Recognition of an Achromobacter DUF6988 protein by a nanobody

The target, a DUF6988 family protein from Achromobacter, or possibly one domain of it: MKTAEQWIVRSAEILHGIVAAKSPRTALPGAMFMLAVQYQHGISLLCRNGLYAGAFALLRPLTEAMFRGAWLRYAASDQELRGIADGKKFPDRGRIDRDLLKAKPRYAMLREYLDRIYDDVLHDFSHGGHQQMWSRIQDGIIGEAHQVGNVKNLIHASCTLGYICSVEIATSCSSPAHAQRLQDLFRSLFPKPEDLDRLAEKTVENP

The starting nanobody: EVQLVESGGGLVQAGGSLRLSCVASGINSGLFLMAWYRQPPGNERDWVATISRGRTSYADSVKGRFTVSRDNAKNTLYLQMNSLEPEDTATYYCWDIIWEIWGQGTLVTVSS

A model of the two together, with the target as the first chain:
């Protein structure tokens, strides 16, 4: 929670120093990545206020904005980018994913990772309605530890995506110094993977 | 200053086993989205395996023979390669997907 808040505040300061893009080629990817960053901020805010179902609901729009931004930056032709600027619709997910697999394979791997995270979180909230009710009745037995682990995973995943999108904004605006500052900040703030794995183990072993 | 260093490559006979290591330095990451790639001589890099939060995915050509694992306390990614075939001959690279950093590679040669 505190680490995510520090990321939000300090990364926003770094991004604020980046000069607004002046052409559709630079402005449109930046706008989509900034939208994704706003969803990441929304997830953290909702989680801090205990509104976890609302926070979860923002993960899909975050992912959509991020992949649309990446498609605009790495795969869209000048004609396609101009069409989007003029109000044409984005291609569907299948087309975006195929184009990105060719142009920037990183995003194919991110899609697989995000689909797994989404399925894990959706499964918990879909079945956790019953489990959450039992947890409230029998407080401290199982459901709260499960929910805490999933909330930390959601926050960590969203901050990671916010980081990726922030660096994309900086590099698409030709700001490598800002990109480096974002990388250094993210590296300094986020917990080691074993802390996340240990939390998942506690969720399974709860009371 | 972030670096990935692979080791454990070498010459092995067909049917043999090797374990590759990839040690990350300069990273204190809460991120564990890592991959192994390989580059056969004269060819492009091919995806081998991915690990994220204890879930793994494998290329069809290595399923059942290769196992990726991670020791987060040591910042080390492993690739256990069993039942090696001459077609597995390649330089093997680890890749941190989040940081977009490649290691230098370690050569695996499988003789018939």
């Amino acid at each position: 929670m505190k680490t995510a808040e520090q990321w939000i505040v300090r990364s926003a300061e770094i991004l604020h120093g980046i000069v607004a893009a002046k052409s559709p080629r630079t402005a449109l990817p930046g706008a989509m990545f900034m939208l994704a960053v706003q969803y990441q901020h929304g997830i953290s805010l909702l989680c801090r206020n205990g509104l976890y179902a609302g926070a979860f609901a923002l993960l899909r729009p975050l992912t959509e904005a991020m992949f649309r931004g990446a498609w605009l930056r790495y795969a869209a032709s000048d004609q396609e980018l101009r069409g989007i600027a003029d109000g044409k619709k984005f291609p569907d997910r299948g087309r975006i994913d195929r184009d990105l697999l060719k142009a920037k394979p990183r995003y194919a791997m991110l899609r697989e990772y995000l689909d797994r995270i989404y399925d894990d979180v959706l499964h918990d909230f879909s079945h956790g309605g019953h489990q959450q009710m039992w947890s409230r009745i029998q407080d401290g037995i199982i459901g709260e530890a499960h929910q805490v682990g999933n909330v930390k995973n959601l926050i960590h995943a969203s901050c990671t995506l916010g980081y990726i999108c922030s660096v994309e904004i900086a590099t698409s605006c030709s700001s490598p110094a800002h990109a480096q500052r974002l990388q250094d900040l993210f590296r300094s703030l986020f917990p080691k993977p074993e802390d996340l794995d240990r939390l998942a183990e506690k969720t399974v072993e709860n009371p | 200053e972030v670096q990935l260093v692979e080791s454990g490559g070498g010459l092995v006979q067909a049917g043999g086993s090797l374990r590759l290591s990839c040690v990350a330095s300069g990273i204190n990451s809460g991120l564990f989205l890592m991959a192994w790639y390989r580059q056969p001589p004269g060819n492009e890099r091919d995806w081998v395996a991915t690990i994220s939060r204890g879930r793994t995915s494998y290329a069809d050509s290595v399923k059942g023979r290769f196992t990726v694992s991670r020791d987060n306390a040591k910042n080390t990614l492993y690739l256990q390669m069993n039942s090696l075939e001459p077609e597995d001959t390649a330089t093997y690279y680890c890749w941190d997907i989040i940081w977009e950093i490649w290691g230098q590679g370690t050569l695996v040669t499988v003789s018939s």

The site is mostly helical. The nanobody's CDR3 lies against target Arg106, Met109, Leu110, Tyr163 and Phe186, CDR2 faces Glu112 and Arg116, and CDR1 reaches Tyr113 and the loop around Lys192. Numbering is sequential along each chain; residues discussed up to 100 are the nanobody's, and higher numbers are the target's. All structures and shifts in binding are computed, and none has been checked by measurement. Each mutant is built on, and compared with, the best design so far.

1. Arg53→Pro/Arg55→Tyr. Arg53 hydrogen-bonds to target Asn153, while Arg55 pairs with Asp120 but lies beside the like-charged Arg116. Predicted binding is essentially unchanged, and the starting design stays. Pro53 grazes Tyr113 and Tyr55 rests on Arg116; relief of repulsion may offset the lost polar bonds.

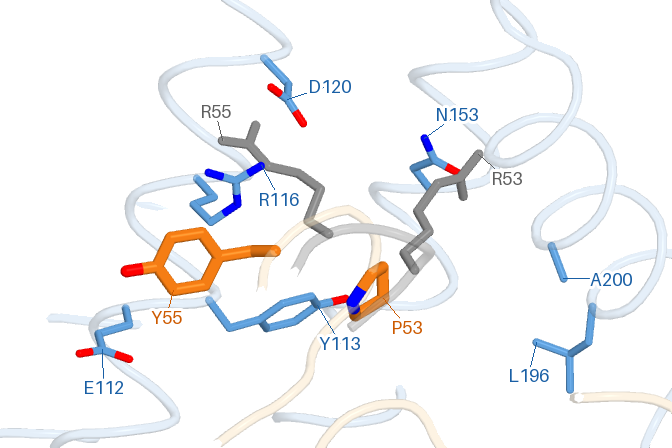
Arg53→Pro/Arg55→Tyr near target Tyr113, Arg116, Asp120 and Asn153, with old side chains gray, new ones orange and target residues blue. Only one of the repeated predictions is pictured each time, with dashes for its possible hydrogen bonds; a bond that most other predictions lack is treated as absent in the text.

2. Ser29→Thr/Gly30→Ser/Arg53→Leu. Ser29 brushes target residues 190–192, Gly30 has no stable contact, and Arg53 bonds to Asn153. The mutant is predicted to diminish binding and is set aside. No reliable complex emerges, so the cause cannot be traced.

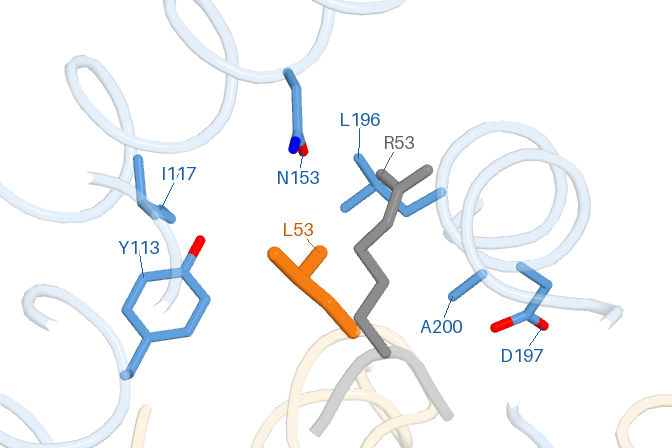
Arg53→Leu near target Tyr113, Ile117 and Asn153.

3. Gly30→Gln/Leu33→Asp/Ser57→Asn. Gly30 is free of the target, Leu33 leans on Tyr113, and Ser57 hydrogen-bonds to Glu112 and Arg116. These changes are predicted to diminish binding and are dropped. The binding position becomes uncertain, perhaps because a carboxylate is costly to bury in place of leucine.

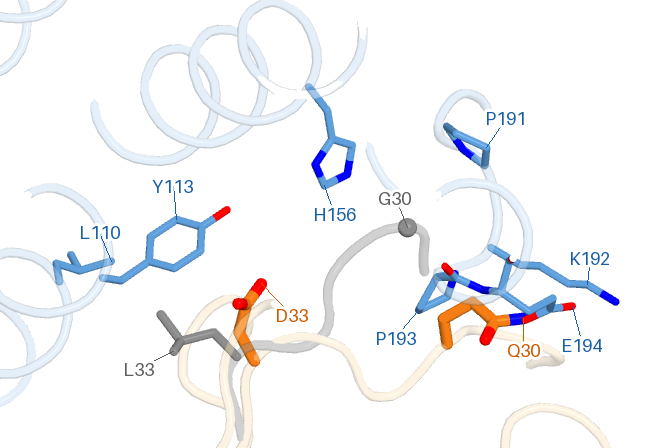
Leu33→Asp and Gly30→Gln, overlaid on the earlier pose, with target Leu110, Tyr113 and Pro193.

4. Ser57→Arg/Ile97→Val/Trp99→Phe. Ser57 bonds to target Glu112 and Arg116, Ile97 covers Met109 and Leu110, and Trp99 sits among Tyr163, Gln183, Phe186 and Arg187. The combination is predicted to boost binding greatly and becomes the best design so far. Arg57 forms a salt bridge with Glu112, while Val97 and Phe99 keep their predecessors' partners. Charge pairing and an easier fit for smaller side chains may both contribute.

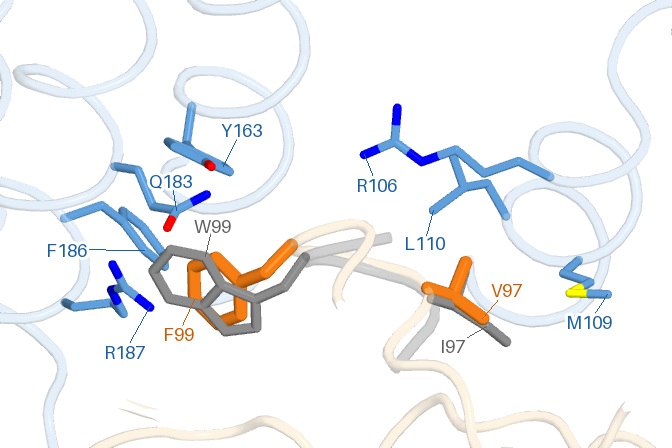
Trp99→Phe and Ile97→Val against target Met109, Leu110, Tyr163 and Phe186.

5. Asn28→Met/Ser52→Pro/Arg57→Lys. Asn28 lightly meets target Arg187 and the following loop, Ser52 grazes Tyr113, and Arg57 pairs with Glu112. The mutant is predicted to diminish binding sharply and is rejected. Lys57 keeps the salt bridge, but nanobody Arg53 loses its hold on Tyr113 and Asp120, suggesting that Pro52 may distort CDR2.

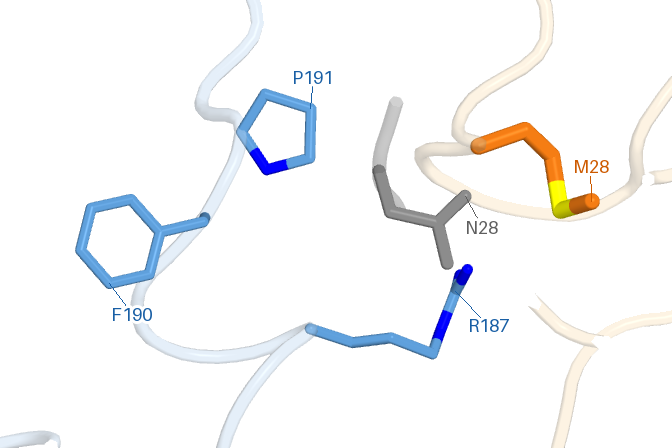
Asn28→Met beside target Arg187, Phe190 and Pro191.

6. Ser29→Glu/Arg53→Lys/Ile98→Phe. Ser29 skims the target loop, Arg53 contacts Tyr113, Ile117 and Asp120, and Ile98 nestles against Thr160 and Tyr163. Together the changes are predicted to diminish binding severely, and none is kept. The nanobody cannot be placed reliably; a phenyl ring may be too large at position 98.

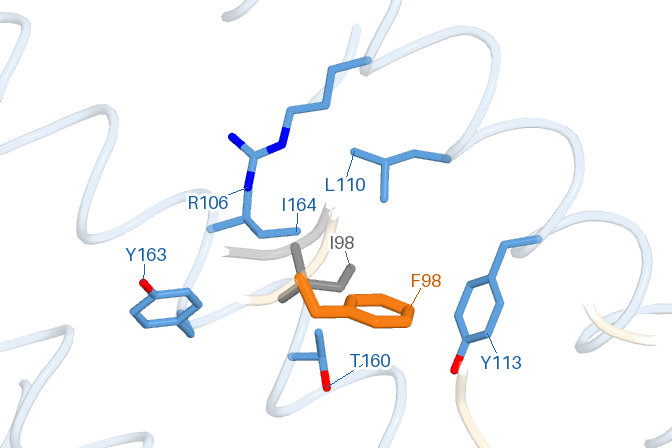
Ile98→Phe among target Leu110, Thr160, Tyr163 and Ile164.

7. Asn28→Ser/Phe32→Tyr/Val97→Ile. Asn28 brushes target Arg187, Phe32 touches Tyr113 and Pro193, and Val97 covers Met109 and Leu110. This mutant is predicted to diminish binding and is discarded. Ile97 keeps the same partners, but Tyr32 leaves Tyr113, nanobody Arg53 loses Asp120, and Arg57 approaches the like-charged Arg116. Any of these could account for the decline.

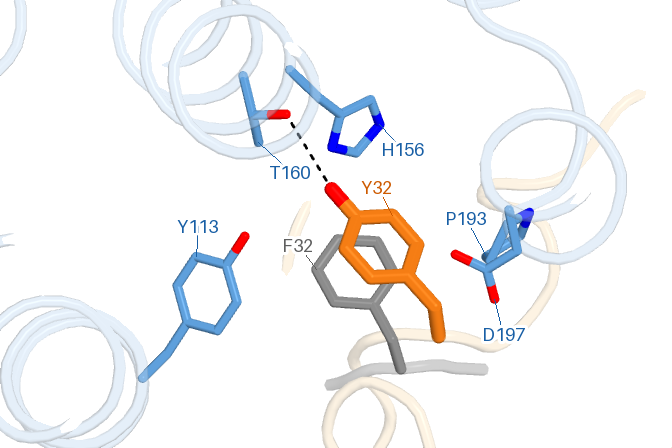
Phe32→Tyr near target Tyr113, His156 and Pro193.

8. Leu33→Trp/Arg57→His. Leu33 fits against target Leu110 and Tyr113, and Arg57 pairs with Glu112. The pair is predicted to diminish binding steeply and is abandoned. No dependable binding mode is found. The indole may crowd the helix, and a mostly neutral histidine offers little charge pairing.

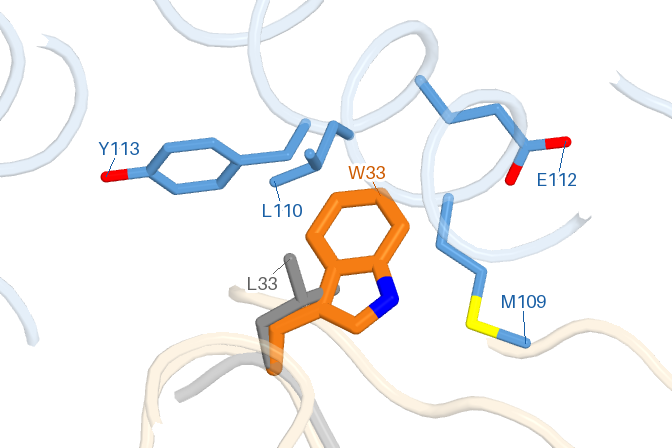
Leu33→Trp, overlaid on the earlier pose, with target Met109, Leu110 and Tyr113.

9. Ser29→Phe/Arg55→Phe/Arg57→Thr. Ser29 skims the target loop, Arg55 lies near Arg116, and Arg57 pairs with Glu112. Binding is predicted to stay about level, so mutant 4 remains the best design so far. Phe29 finds no lasting partner, Phe55 rests on Glu112, and Thr57 only grazes it. The salt bridge thus seems dispensable here, perhaps because removing the charge at 55 compensates.

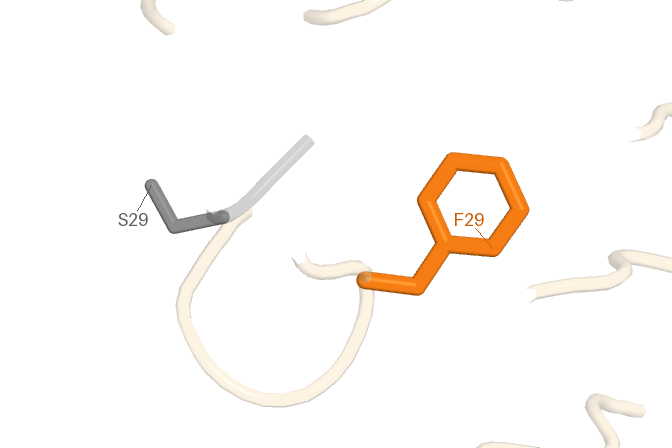
Ser29→Phe, with the old nanobody overlaid on the new pose and no target residue near enough to draw.

10. Arg57→Val/Val97→Gln/Phe99→Tyr. Arg57 pairs with target Glu112, Val97 covers Met109 and Leu110, and Phe99 lies against Tyr163 and Phe186. The changes are predicted to diminish binding drastically and go no further. The complex is poorly defined, possibly because polar groups enter two largely nonpolar sites while the salt bridge disappears.

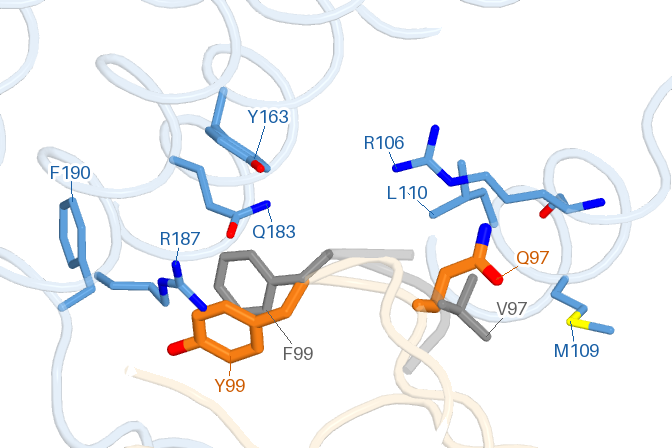
Val97→Gln and Phe99→Tyr, overlaid on the earlier pose, with target Met109, Leu110 and Tyr163.

11. Phe32→Asp/Arg55→Tyr. Phe32 touches target Tyr113 and Pro193, and Arg55 remains near Arg116. This pair is predicted to boost binding and gives the new best design so far. The nanobody shifts: Asp32 hydrogen-bonds to Tyr113, Tyr55 spreads across Glu112, Tyr113 and Arg116, and Leu33 reaches Met109. The new bond and reduced repulsion probably help, although Tyr55 brought no net gain in mutant 1.

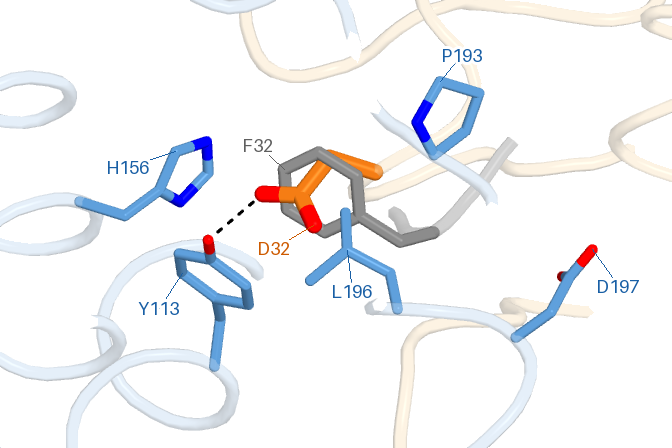
Phe32→Asp near target Tyr113, His156 and Pro193.

12. Gly54→Ile/Arg57→His/Ile98→Leu. Gly54 brushes target Arg116, Arg57 pairs with Glu112, and Ile98 contacts Thr160, Tyr163 and Ile164. The mutant is predicted to diminish binding and is not retained. Ile54 gains Arg116 and Ile117, His57 offers Glu112 a hydrogen bond instead of a salt bridge, and Leu98 keeps the same partners. However, nanobody Leu33 loses Met109 and Val97 loses Leu110, suggesting a looser nonpolar core.

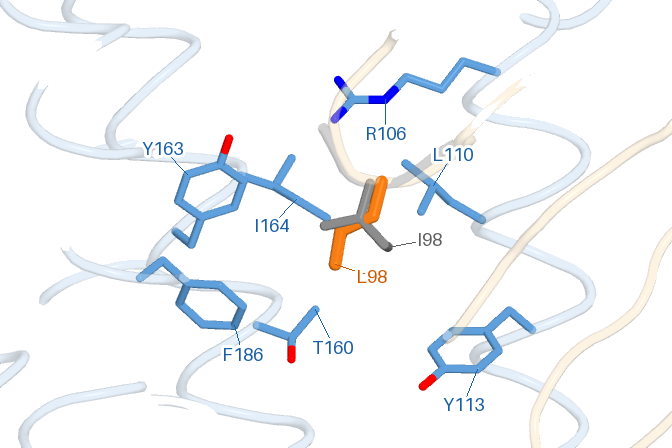
Ile98→Leu among target Thr160, Tyr163, Ile164 and Phe186.

13. Ser52→Tyr/Arg53→Gln/Phe99→Leu. Ser52 grazes target Tyr113, Arg53 skims Asn153 and Leu196, and Phe99 lies against Tyr163 and Phe186. These changes too are predicted to diminish binding and are dropped. Leu99 fills much the same site, Gln53 is unengaged, and Tyr52 meets Tyr113 and Arg116. The nanobody moves and Asp32 loses Tyr113, perhaps displaced by the added bulk at 52.

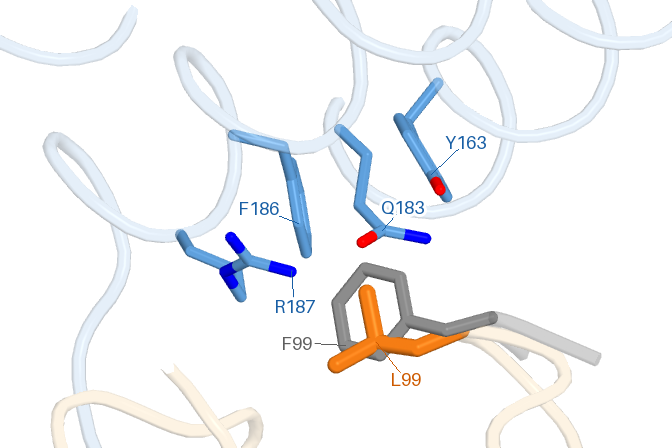
Phe99→Leu among target Tyr163, Gln183, Phe186 and Arg187.

14. Asn28→Gly/Ser29→Leu/Gly30→Leu. Asn28 hydrogen-bonds to target Arg187 and touches Pro191, while Ser29 and Gly30 only brush Arg187. The mutant is predicted to boost binding and takes over as the best design so far. Gly28 gives up the hydrogen bonds, and the leucines merely graze Lys192 and His156, respectively. The contacts do not explain the gain; CDR1 may adopt a more favorable shape.

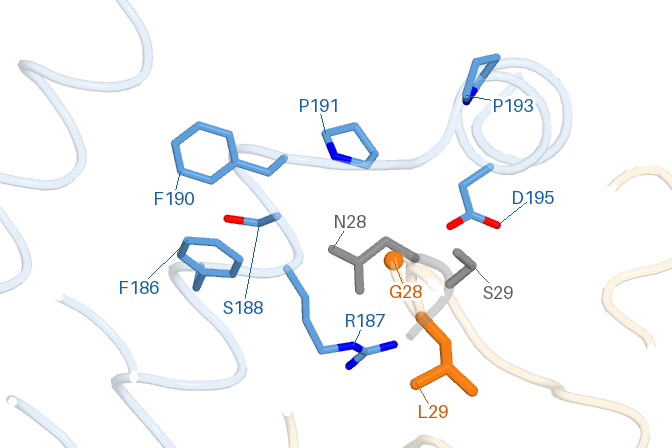
Asn28→Gly and Ser29→Leu beside target Arg187, Phe190, Pro191 and Pro193.

15. Ile27→Asp/Leu31→Asp/Ala35→Tyr. The Ile27 backbone bonds to target Arg187, Leu31 has no stable contact, and Ala35 grazes Met109. The changes are predicted to diminish binding strongly and are rejected. Asp27 disengages, Asp31 meets Lys192, and Tyr35 bonds to the Met109 backbone. The nanobody shifts, Leu33 loses Met109, and Tyr55 loses Glu112 and its bond to Tyr113, as though the large ring at 35 were a wedge.

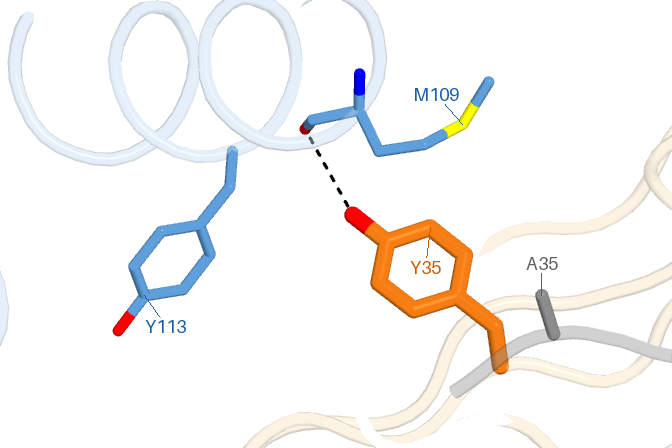
Ala35→Tyr beside target Met109 and Tyr113.

16. Gly26→Tyr/Gly54→Ser/Tyr55→Phe. Gly26 and Gly54 brush target Arg187 and Arg116, respectively, and Tyr55 hydrogen-bonds to the Tyr113 backbone. The mutant is predicted to diminish binding and is set aside. Tyr26 rests on Arg187 and the Ser54 backbone bonds to Arg116, while Phe55 stays against the helix without its hydrogen bond. That loss, or strain from replacing glycines, may outweigh the added contacts.

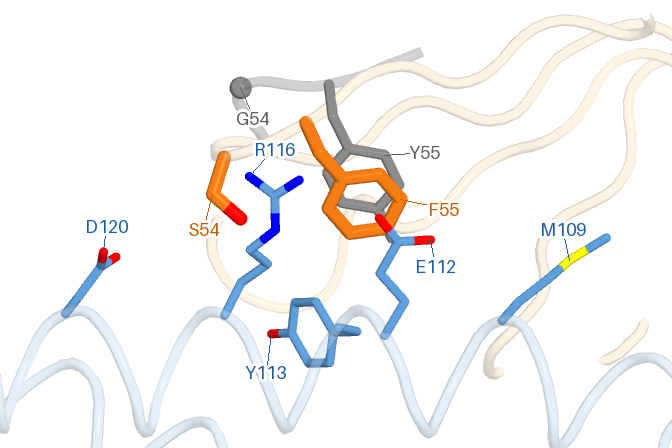
Tyr55→Phe and Gly54→Ser near target Glu112, Tyr113 and Arg116.

The best design overall is mutant 14, which includes the changes from mutants 4 and 11. It is predicted to bind far better than the starting nanobody, with a confidently modelled interface.

Its sequence: EVQLVESGGGLVQAGGSLRLSCVASGIGLLLDLMAWYRQPPGNERDWVATISRGYTRYADSVKGRFTVSRDNAKNTLYLQMNSLEPEDTATYYCWDVIFEIWGQGTLVTVSS

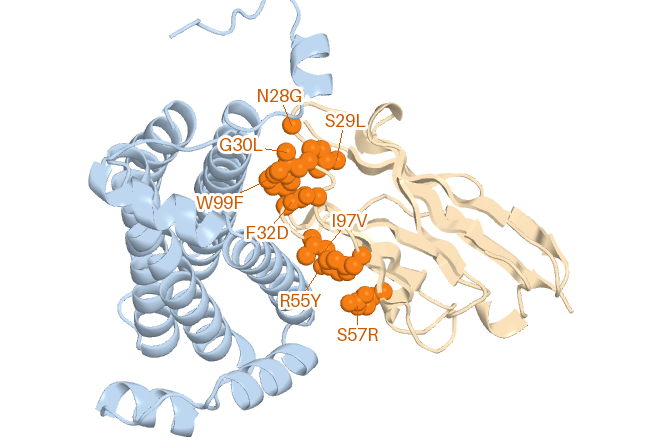
The final complex, with the target pale blue, the nanobody pale orange, and side chains that differ from the start as orange spheres.

The predictions favor a snug, nonpolar CDR3: Val97 on target Met109, Ile98 against Thr160 and Tyr163, and Phe99 among Tyr163, Phe186 and Arg187. Target Arg106 holds this loop through backbone hydrogen bonds at 97 and 98 and a salt bridge with Glu100. Along the same helix, the preferred arrangement has medium-sized, aliphatic Leu33 on Met109, Leu110 and Tyr113, Asp32 accepting a hydrogen bond from Tyr113, and Arg57 pairing with Glu112. An uncharged aromatic at 55 suits the neighborhood of Arg116, ideally a tyrosine that can bond to the Tyr113 backbone. Gly28, Leu29 and Leu30 are favored despite scant contact.

The predictions disfavor mutants with bulky rings at 33, 35, 52 or 98, proline at 52, or polar side chains at 33 or 97. Because every mutant combines changes, these preferences are inferences rather than isolated effects. Added contacts at the rim do not appear to pay when the central fit is disturbed.